Q: What is the target, and where is its binding site?

A: It is an ATPase from Actinomycetes, possibly just one domain. The site spans a short strand near the N-terminus, arginine-rich helices and neighbouring loops. All structures and outcomes here are computed predictions, unverified by measurement.

Q: The target sequence is: MHDRLNRLAVDYQSTADEERIVALRSGASGALGERMIGDAVAVTRATRTHPDVRQGSSVRGAIDTVLVAGRLAELRGVEDPYGQGYPELFYDAMIVALSGRIHLDEAAETTAEAVLREIWEDRFVLEPHKAAPG

The starting design, an 88-residue minibinder, is: SAVDEFLRNFEILRPSFKKFVEKLRKENPGKTIVVTFNSPGRYSNLKHVLGLPPDSSMEINLSSDKPNEVEVTIIFKDGTKETLTLKL

Predicted complex (target, then binder):
Amino acid sequence: MHDRLNRLAVDYQSTADEERIVALRSGASGALGERMIGDAVAVTRATRTHPDVRQGSSVRGAIDTVLVAGRLAELRGVEDPYGQGYPELFYDAMIVALSGRIHLDEAAETTAEAVLREIWEDRFVLEPHKAAPG
Amino acid sequence: SAVDEFLRNFEILRPSFKKFVEKLRKENPGKTIVVTFNSPGRYSNLKHVLGLPPDSSMEINLSSDKPNEVEVTIIFKDGTKETLTLKL
Repeated sequence: MHDRLNRLAVDYQSTADEERIVALRSGASGALGERMIGDAVAVTRATRTHPDVRQGSSVRGAIDTVLVAGRLAELRGVEDPYGQGYPELFYDAMIVALSGRIHLDEAAETTAEAVLREIWEDRFVLEPHKAAPG
Repeated sequence: SAVDEFLRNFEILRPSFKKFVEKLRKENPGKTIVVTFNSPGRYSNLKHVLGLPPDSSMEINLSSDKPNEVEVTIIFKDGTKETLTLKL
């Protein structure tokens, strides 16, 4: 009996599963932690579809973004996930955790930091309703 | 290691992964298929969720007759391969 070997390119879209991994691997909790998890997964996934990025970040980037954001929140005394200090704190965490985890297209005339700034601005400045809880 | 990262994330993802495999097997009855996630961008999200290196690829071999197991092969940039039998 002959089995036919088939190869399929399959799109697996599971933001919720990625958020669950980030929550468990980072240990982040509470209202601030929930926002950090949602934001980190969203911006990390955006690196995978950005036109100037050839290789975006894996879930490890999201985990590390949350860990860095949590440490910055402690250092800056930020407890309110919807306070004015959170968006800048999160930007700094993105730069620290993601700049070395994305690889730009060879033809791109930009930098990793500029790409991350665009992703941050899209979520926190241009469409702030997308930075909703969780 | 990359395999250790994969296994840690797989333990968390196991219930969703089981449903995904069950769906693929149901949709492809009587077939032996290899599902790949080696395209850049959106088609590689499962690979990224499991934490594999961005320049690696992953194949899910659905040919096993054991419904509670699936074979996954990780292909690294240098061409080396790691094959794992995962319990679902």

The first candidate is I12V. Ile12, in the binder's first helix, rests against the target's Arg20, Ile21, Leu24 and Arg25. Does the edit undermine predicted binding?

A: Yes, severely. No reliable placement emerges for the binder. Valine is one carbon shorter and may leave this patch underfilled. The starting design remains the working design.

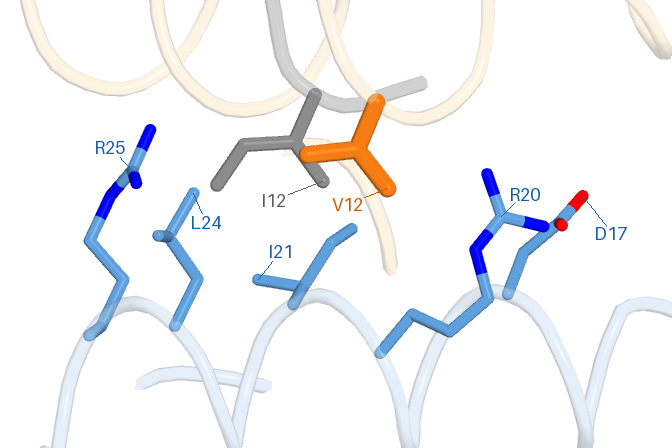
I12V beside target Arg20, Ile21, Leu24 and Arg25, with the old side chain gray, the new one orange and target residues blue. Dashes in these pictures mark polar contacts in a single prediction; a bond that most other predictions lack is treated as absent in the text.

Q: Next is D55Y. The binder's loop residue Asp55 only grazes target Gln55. Is this candidate predicted to bind worse?

A: No, better. Tyr55 makes a backbone hydrogen bond with Gln55 and lies against target His103, which binder Pro54 now reaches too. The broad ring probably supplies surface that aspartate lacks. Despite losing a salt bridge between binder Glu59 and target Arg7, this becomes the working design.

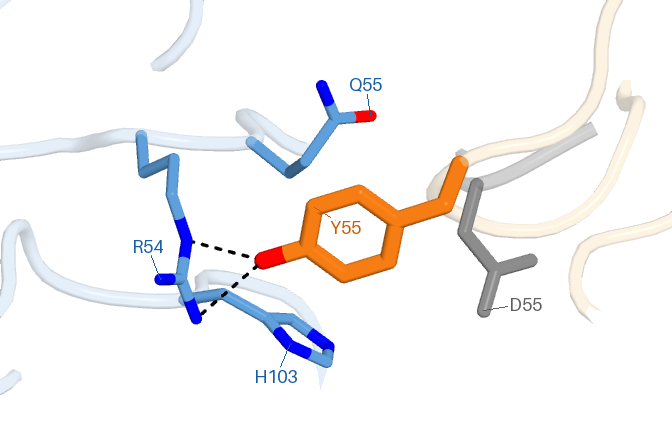
D55Y with target Arg54, Gln55 and His103.

Q: Y55N replaces that tyrosine, with its contacts to target Gln55 and His103. Is predicted binding enhanced?

A: No, diminished. Asn55 hardly reaches Gln55, and the loop loses His103. Both small polar residues trail tyrosine here, suggesting that the ring's bulk matters. Tyr55 stays.

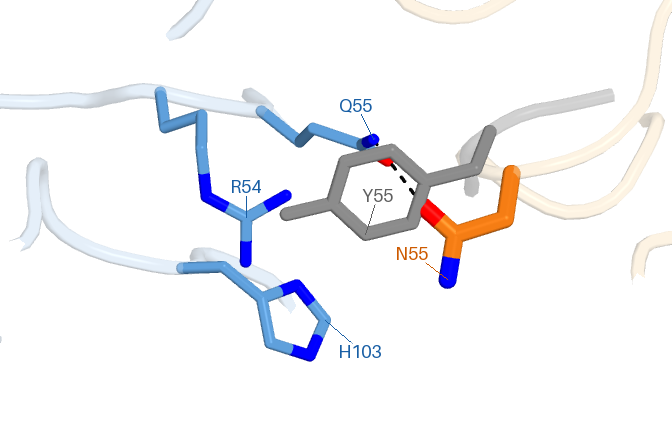
Y55N with target Arg54, Gln55 and His103.

Q: Ser16, in the binder's first helix, hydrogen-bonds to target Asp17. Would S16E make a weaker binder?

A: Yes, weaker in the prediction. Glu16 gains a salt bridge with target Arg20 but brings its negative charge close to Asp17. That repulsion and the lost hydrogen bond likely outweigh the gain, so serine stays.

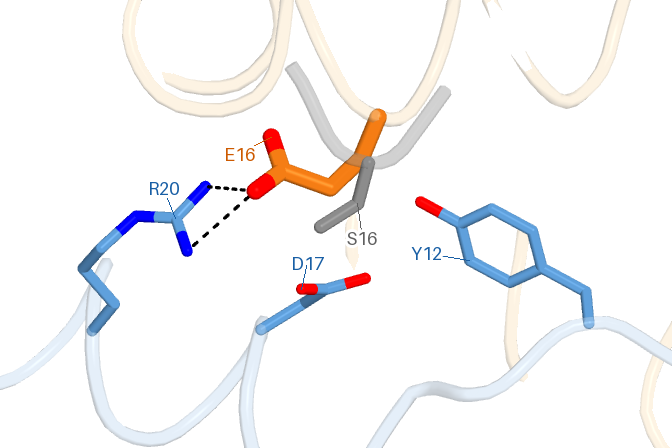
S16E with target Tyr12, Asp17 and Arg20.

Q: Asn45, in the binder's second helix, hydrogen-bonds to target Gln13 and Arg48. Does N45L undermine the working design?

A: Yes, predicted binding falls sharply, and the binder's position becomes uncertain. Leucine's side chain cannot form hydrogen bonds, which probably suits these polar neighbours poorly. The edit is dropped.

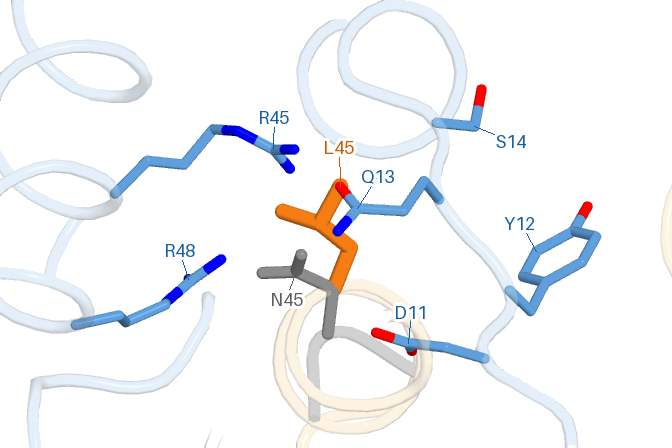
N45L overlaid on the earlier design's pose, with target Gln13, Arg45 and Arg48.

Q: Leu13, in the binder's first helix, touches target Tyr12 and Asp17. Is the L13D candidate worse at binding?

A: Yes, far worse in the prediction, with no trustworthy arrangement of the complex. Aspartate removes nonpolar surface and would put a like charge near Asp17, and either could contribute. Leucine stays.

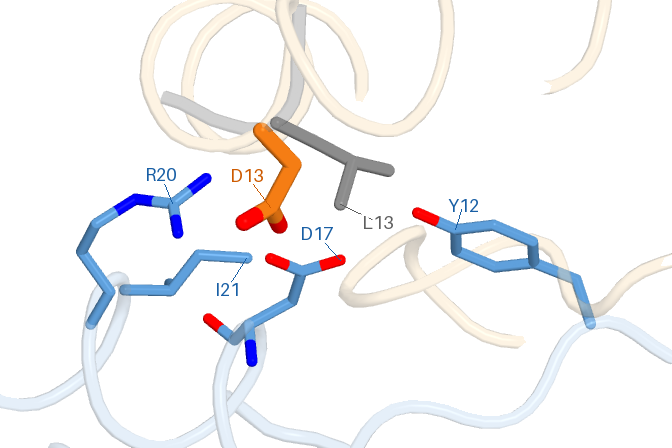
L13D overlaid on the earlier design's pose, with target Tyr12 and Asp17.

Q: N45D returns to the binder asparagine that hydrogen-bonds to target Gln13 and Arg48. Is predicted binding enhanced?

A: Yes, enhanced. Asp45 forms salt bridges with target Arg45 and Arg48, and binder Glu59 regains its bridge to target Arg7. Target Glu18 is close, but attraction to the arginines apparently outweighs that repulsion. The working design now carries D55Y and N45D.

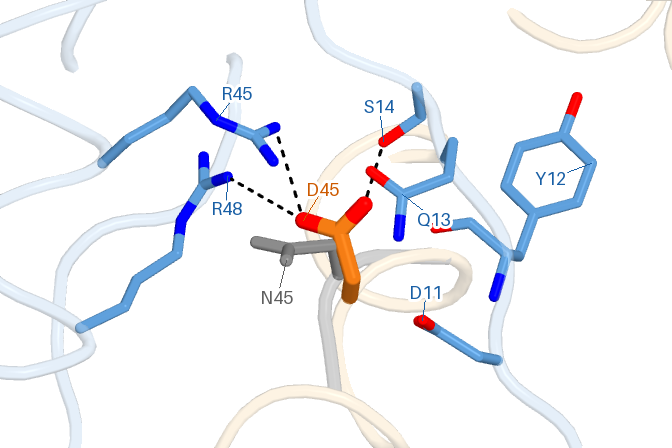
N45D with target Gln13, Arg45 and Arg48.

Q: I12V comes up again on this new background, where binder Ile12 still meets target Arg20, Ile21, Leu24 and Arg25. Does it make a weaker binder?

A: Yes, predicted binding is weaker, though the drop is smaller than before. Val12 keeps Arg20, Ile21 and Leu24 and adds a backbone hydrogen bond with Arg20, but loses Arg25. Shorter reach again seems the likely cost, and isoleucine stays.

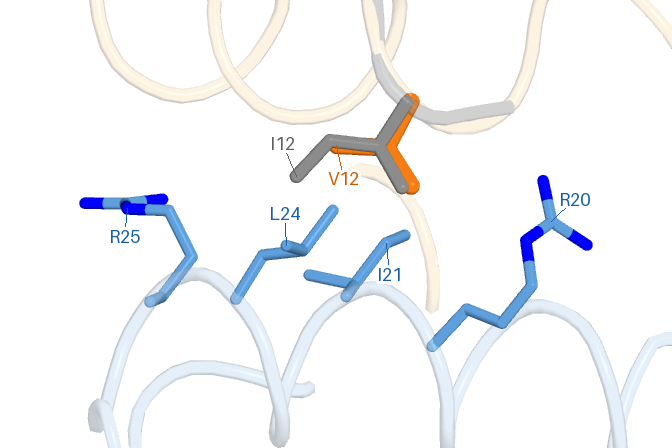
I12V with target Arg20, Ile21, Leu24 and Arg25.

Q: Does I12Y undermine what binder Ile12 achieves against that same target patch?

A: Yes, heavily, by the prediction. Tyr12 touches Ile21, Leu24 and Arg25 but loses Arg20, while binder Thr32 loosens its hold on the target's strand. With smaller and larger residues both faring worse, the patch seems to favor isoleucine's size and shape. It stays.

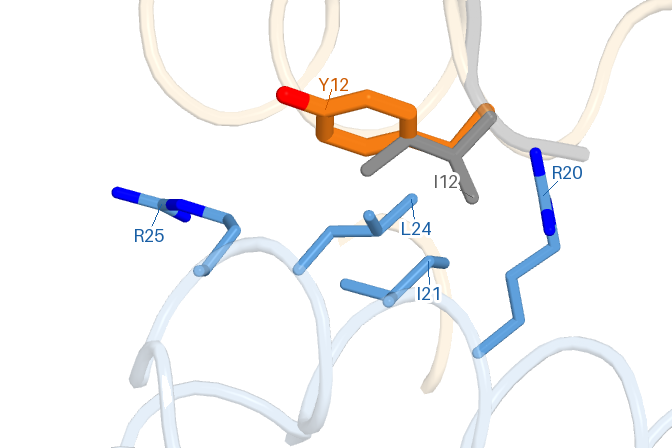
I12Y with target Arg20, Ile21, Leu24 and Arg25.

Q: Glu5, in the binder's first helix, forms salt bridges with target Arg25 and Arg60. Is E5W predicted to bind worse?

A: Yes, much worse, and where the binder sits is unresolved. Tryptophan is bulky and uncharged, so it likely forfeits the attraction to both arginines. Glutamate stays.

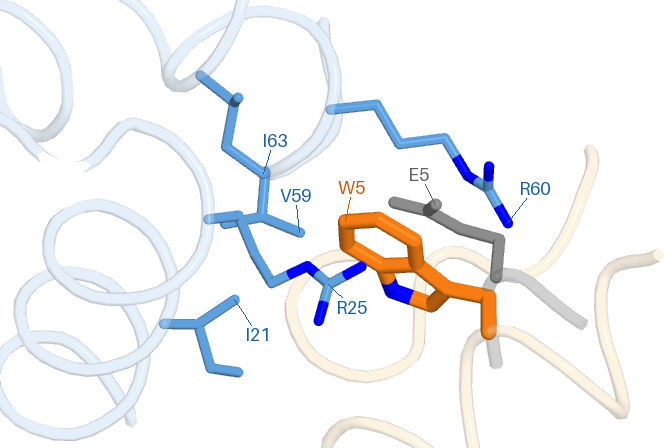
E5W with target Arg25, Val59, Arg60 and Ile63.

Q: Tyr43, in the binder's second helix, leans on target Asp11. Does Y43G enhance predicted binding?

A: No, it is essentially unaltered. Gly43 only skims target Tyr12 and Gln13, suggesting that the ring contributes little to the interface. Without a gain, the edit is not carried forward.

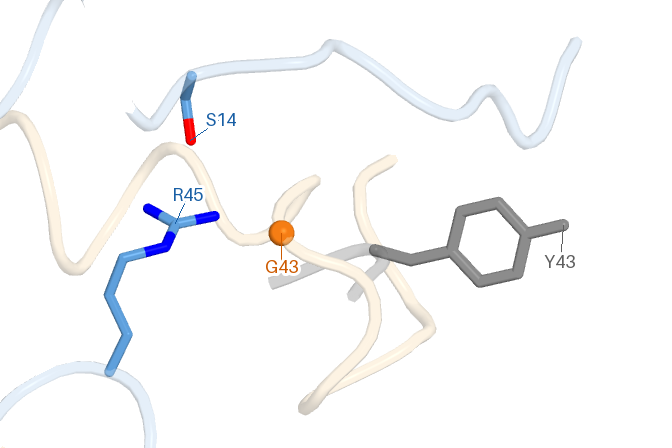
Y43G near target Ser14 and Arg45, with the old binder overlaid on the new pose.

Q: Phe37, on the binder's first strand, contacts target Val10. Would F37R weaken binding?

A: Yes, the prediction is weaker. The binder shifts, Arg37 sits near the like-charged target Arg54, and binder Val34 loses its backbone pairing with target Asn6. Trading a nonpolar contact for repulsion plausibly disturbs the strand. Phenylalanine stays.

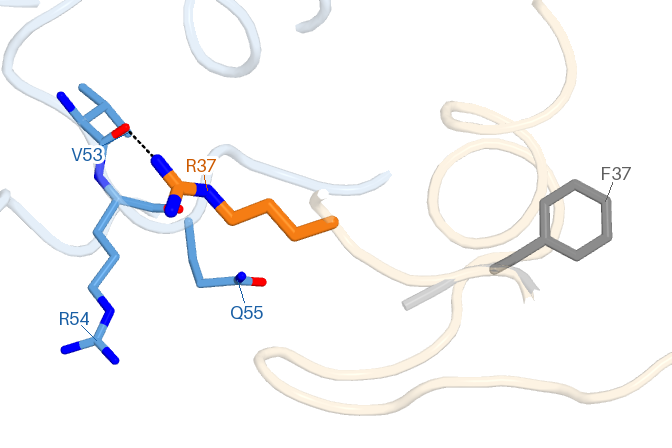
F37R near target Val53, Arg54 and Gln55, with the old binder overlaid on the new pose.

Q: Binder Leu13 now touches just target Asp17. Does L13H undermine the working design?

A: Yes, predicted binding is far poorer, with no dependable placement. Histidine is usually neutral, so charge repulsion cannot readily explain both replacements here. Leucine's nonpolar shape may help seat the helix, though its contacts leave the size of the loss unexplained. It stays.

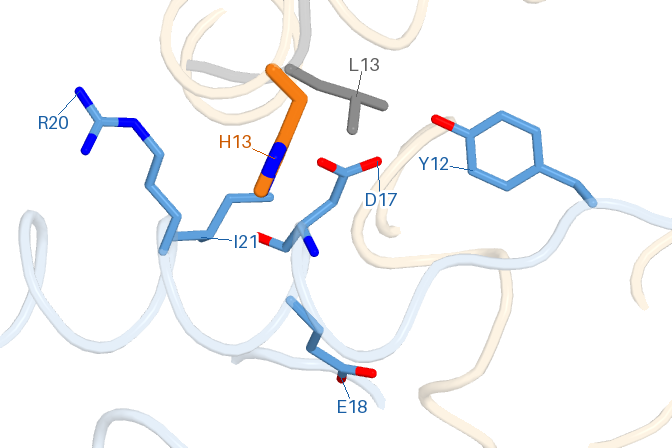
L13H overlaid on the earlier design's pose, with target Tyr12, Asp17 and Ile21.

Q: Arg8, in the binder's first helix, lies against target Arg25, positive beside positive. Is R8A predicted to bind worse?

A: No, it is equivalent. Ala8 scarcely reaches Arg25. Relief from repulsion may offset the lost contact, or neither may matter much. The working design is unchanged.

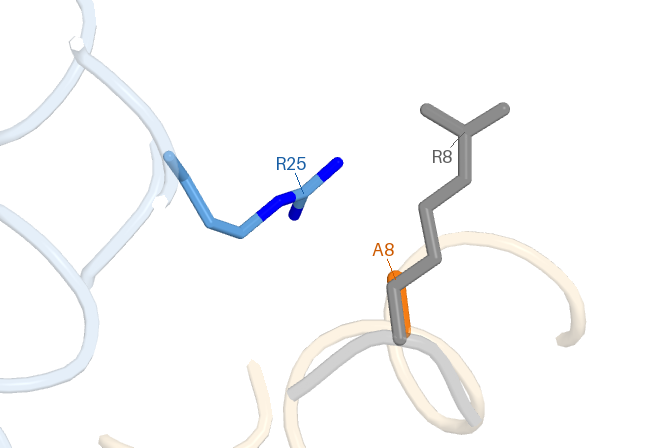
R8A with target Arg25.

Q: E5D shortens the binder glutamate that pairs with target Arg25 and Arg60. Is predicted binding enhanced?

A: No, diminished. Asp5 keeps both salt bridges but no longer nestles against Arg60. Together with the tryptophan result, this suggests that both charge and reach matter. Glu5 stays.

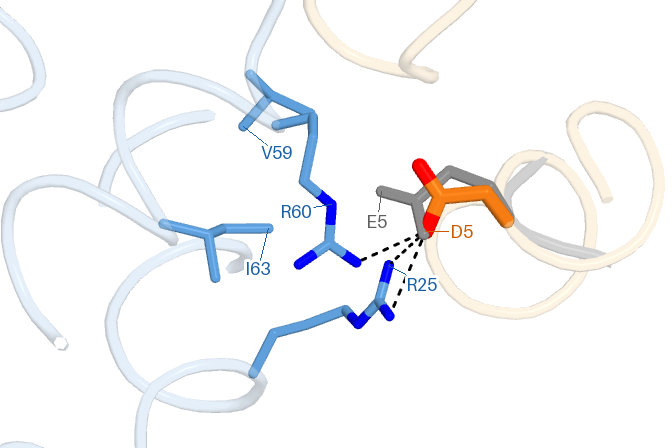
E5D with target Arg25, Val59, Arg60 and Ile63.

Q: Val34, on the binder's first strand, touches target Leu5 and pairs backbone to backbone with target Asn6 and Leu8. Does V34R make a weaker binder?

A: Not weaker, just equivalent in the prediction. Arg34 still touches Leu5, perhaps through its hydrocarbon stem. Its backbone bonds disappear, as does the bridge from binder Glu59 to target Arg7, and the contacts do not explain why this costs so little. Valine stays.

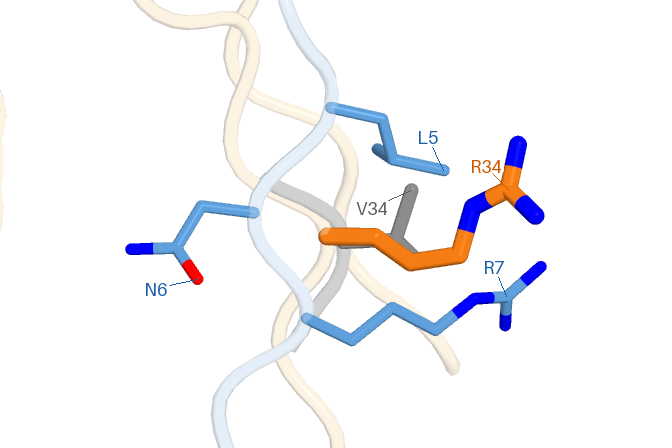
V34R with target Leu5, Asn6 and Arg7.

Q: Does R8Q, replacing the binder arginine beside target Arg25, undermine predicted binding?

A: No, it keeps pace. Gln8 touches and hydrogen-bonds to Arg25, while binder Thr32 and Val34 lose some strand contacts. Arginine, alanine and glutamine fare alike, so the position appears tolerant. The edit is not kept.

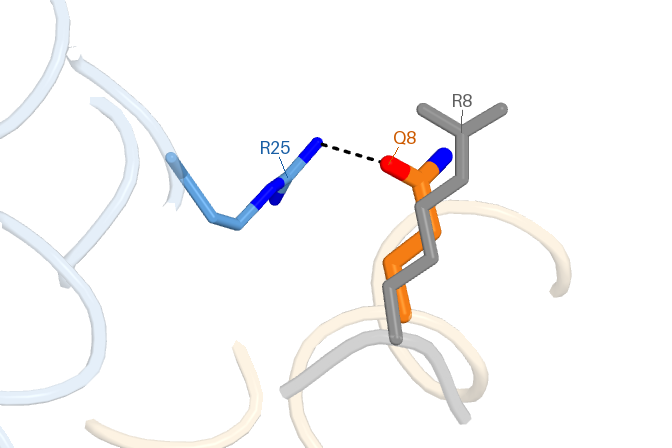
R8Q with target Arg25.

Q: Which design is best overall?

A: The one carrying D55Y and N45D. It is predicted to bind far better than the start, and its interface is modelled with confidence.

Its sequence is: SAVDEFLRNFEILRPSFKKFVEKLRKENPGKTIVVTFNSPGRYSDLKHVLGLPPYSSMEINLSSDKPNEVEVTIIFKDGTKETLTLKL

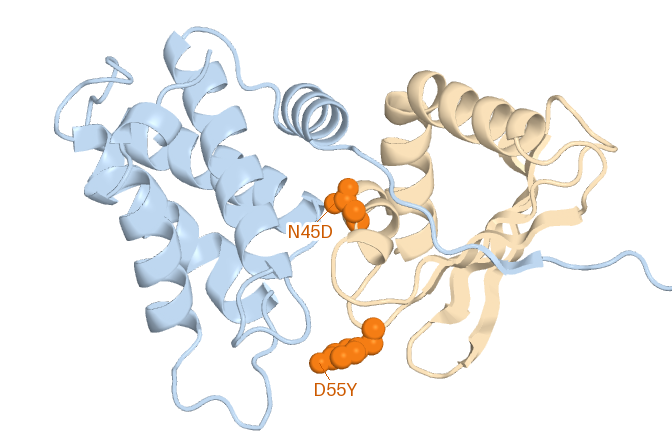
The whole final complex, with the target pale blue, the binder pale orange and side chains that differ from the start as orange spheres.

Q: What does this target want from a binder?

A: The predictions favor acidic side chains facing its arginines: binder Glu5, with its full reach, at Arg25 and Arg60, and binder Asp45 at Arg45 and Arg48. They also favor well-fitted packing, with binder Ile12 on the helical patch around target Ile21 and Leu24, Leu13 beside it, Phe37 on target Val10, and the ring of Tyr55 against target His103. Binder position 16 does better with small, neutral serine than with glutamate.

The binder's first strand pairs with the target's Asn6 to Leu8, although losing some of those bonds is tolerated. Binder positions 8, 34 and 43 accept the replacements tried without benefiting.

The predictions argue against resizing binder Ile12, shortening or neutralizing Glu5, making position 13 polar or position 45 nonpolar, and putting small polar residues at 55. They also disfavor adding acid beside target Asp17 or positive charge near target Arg54.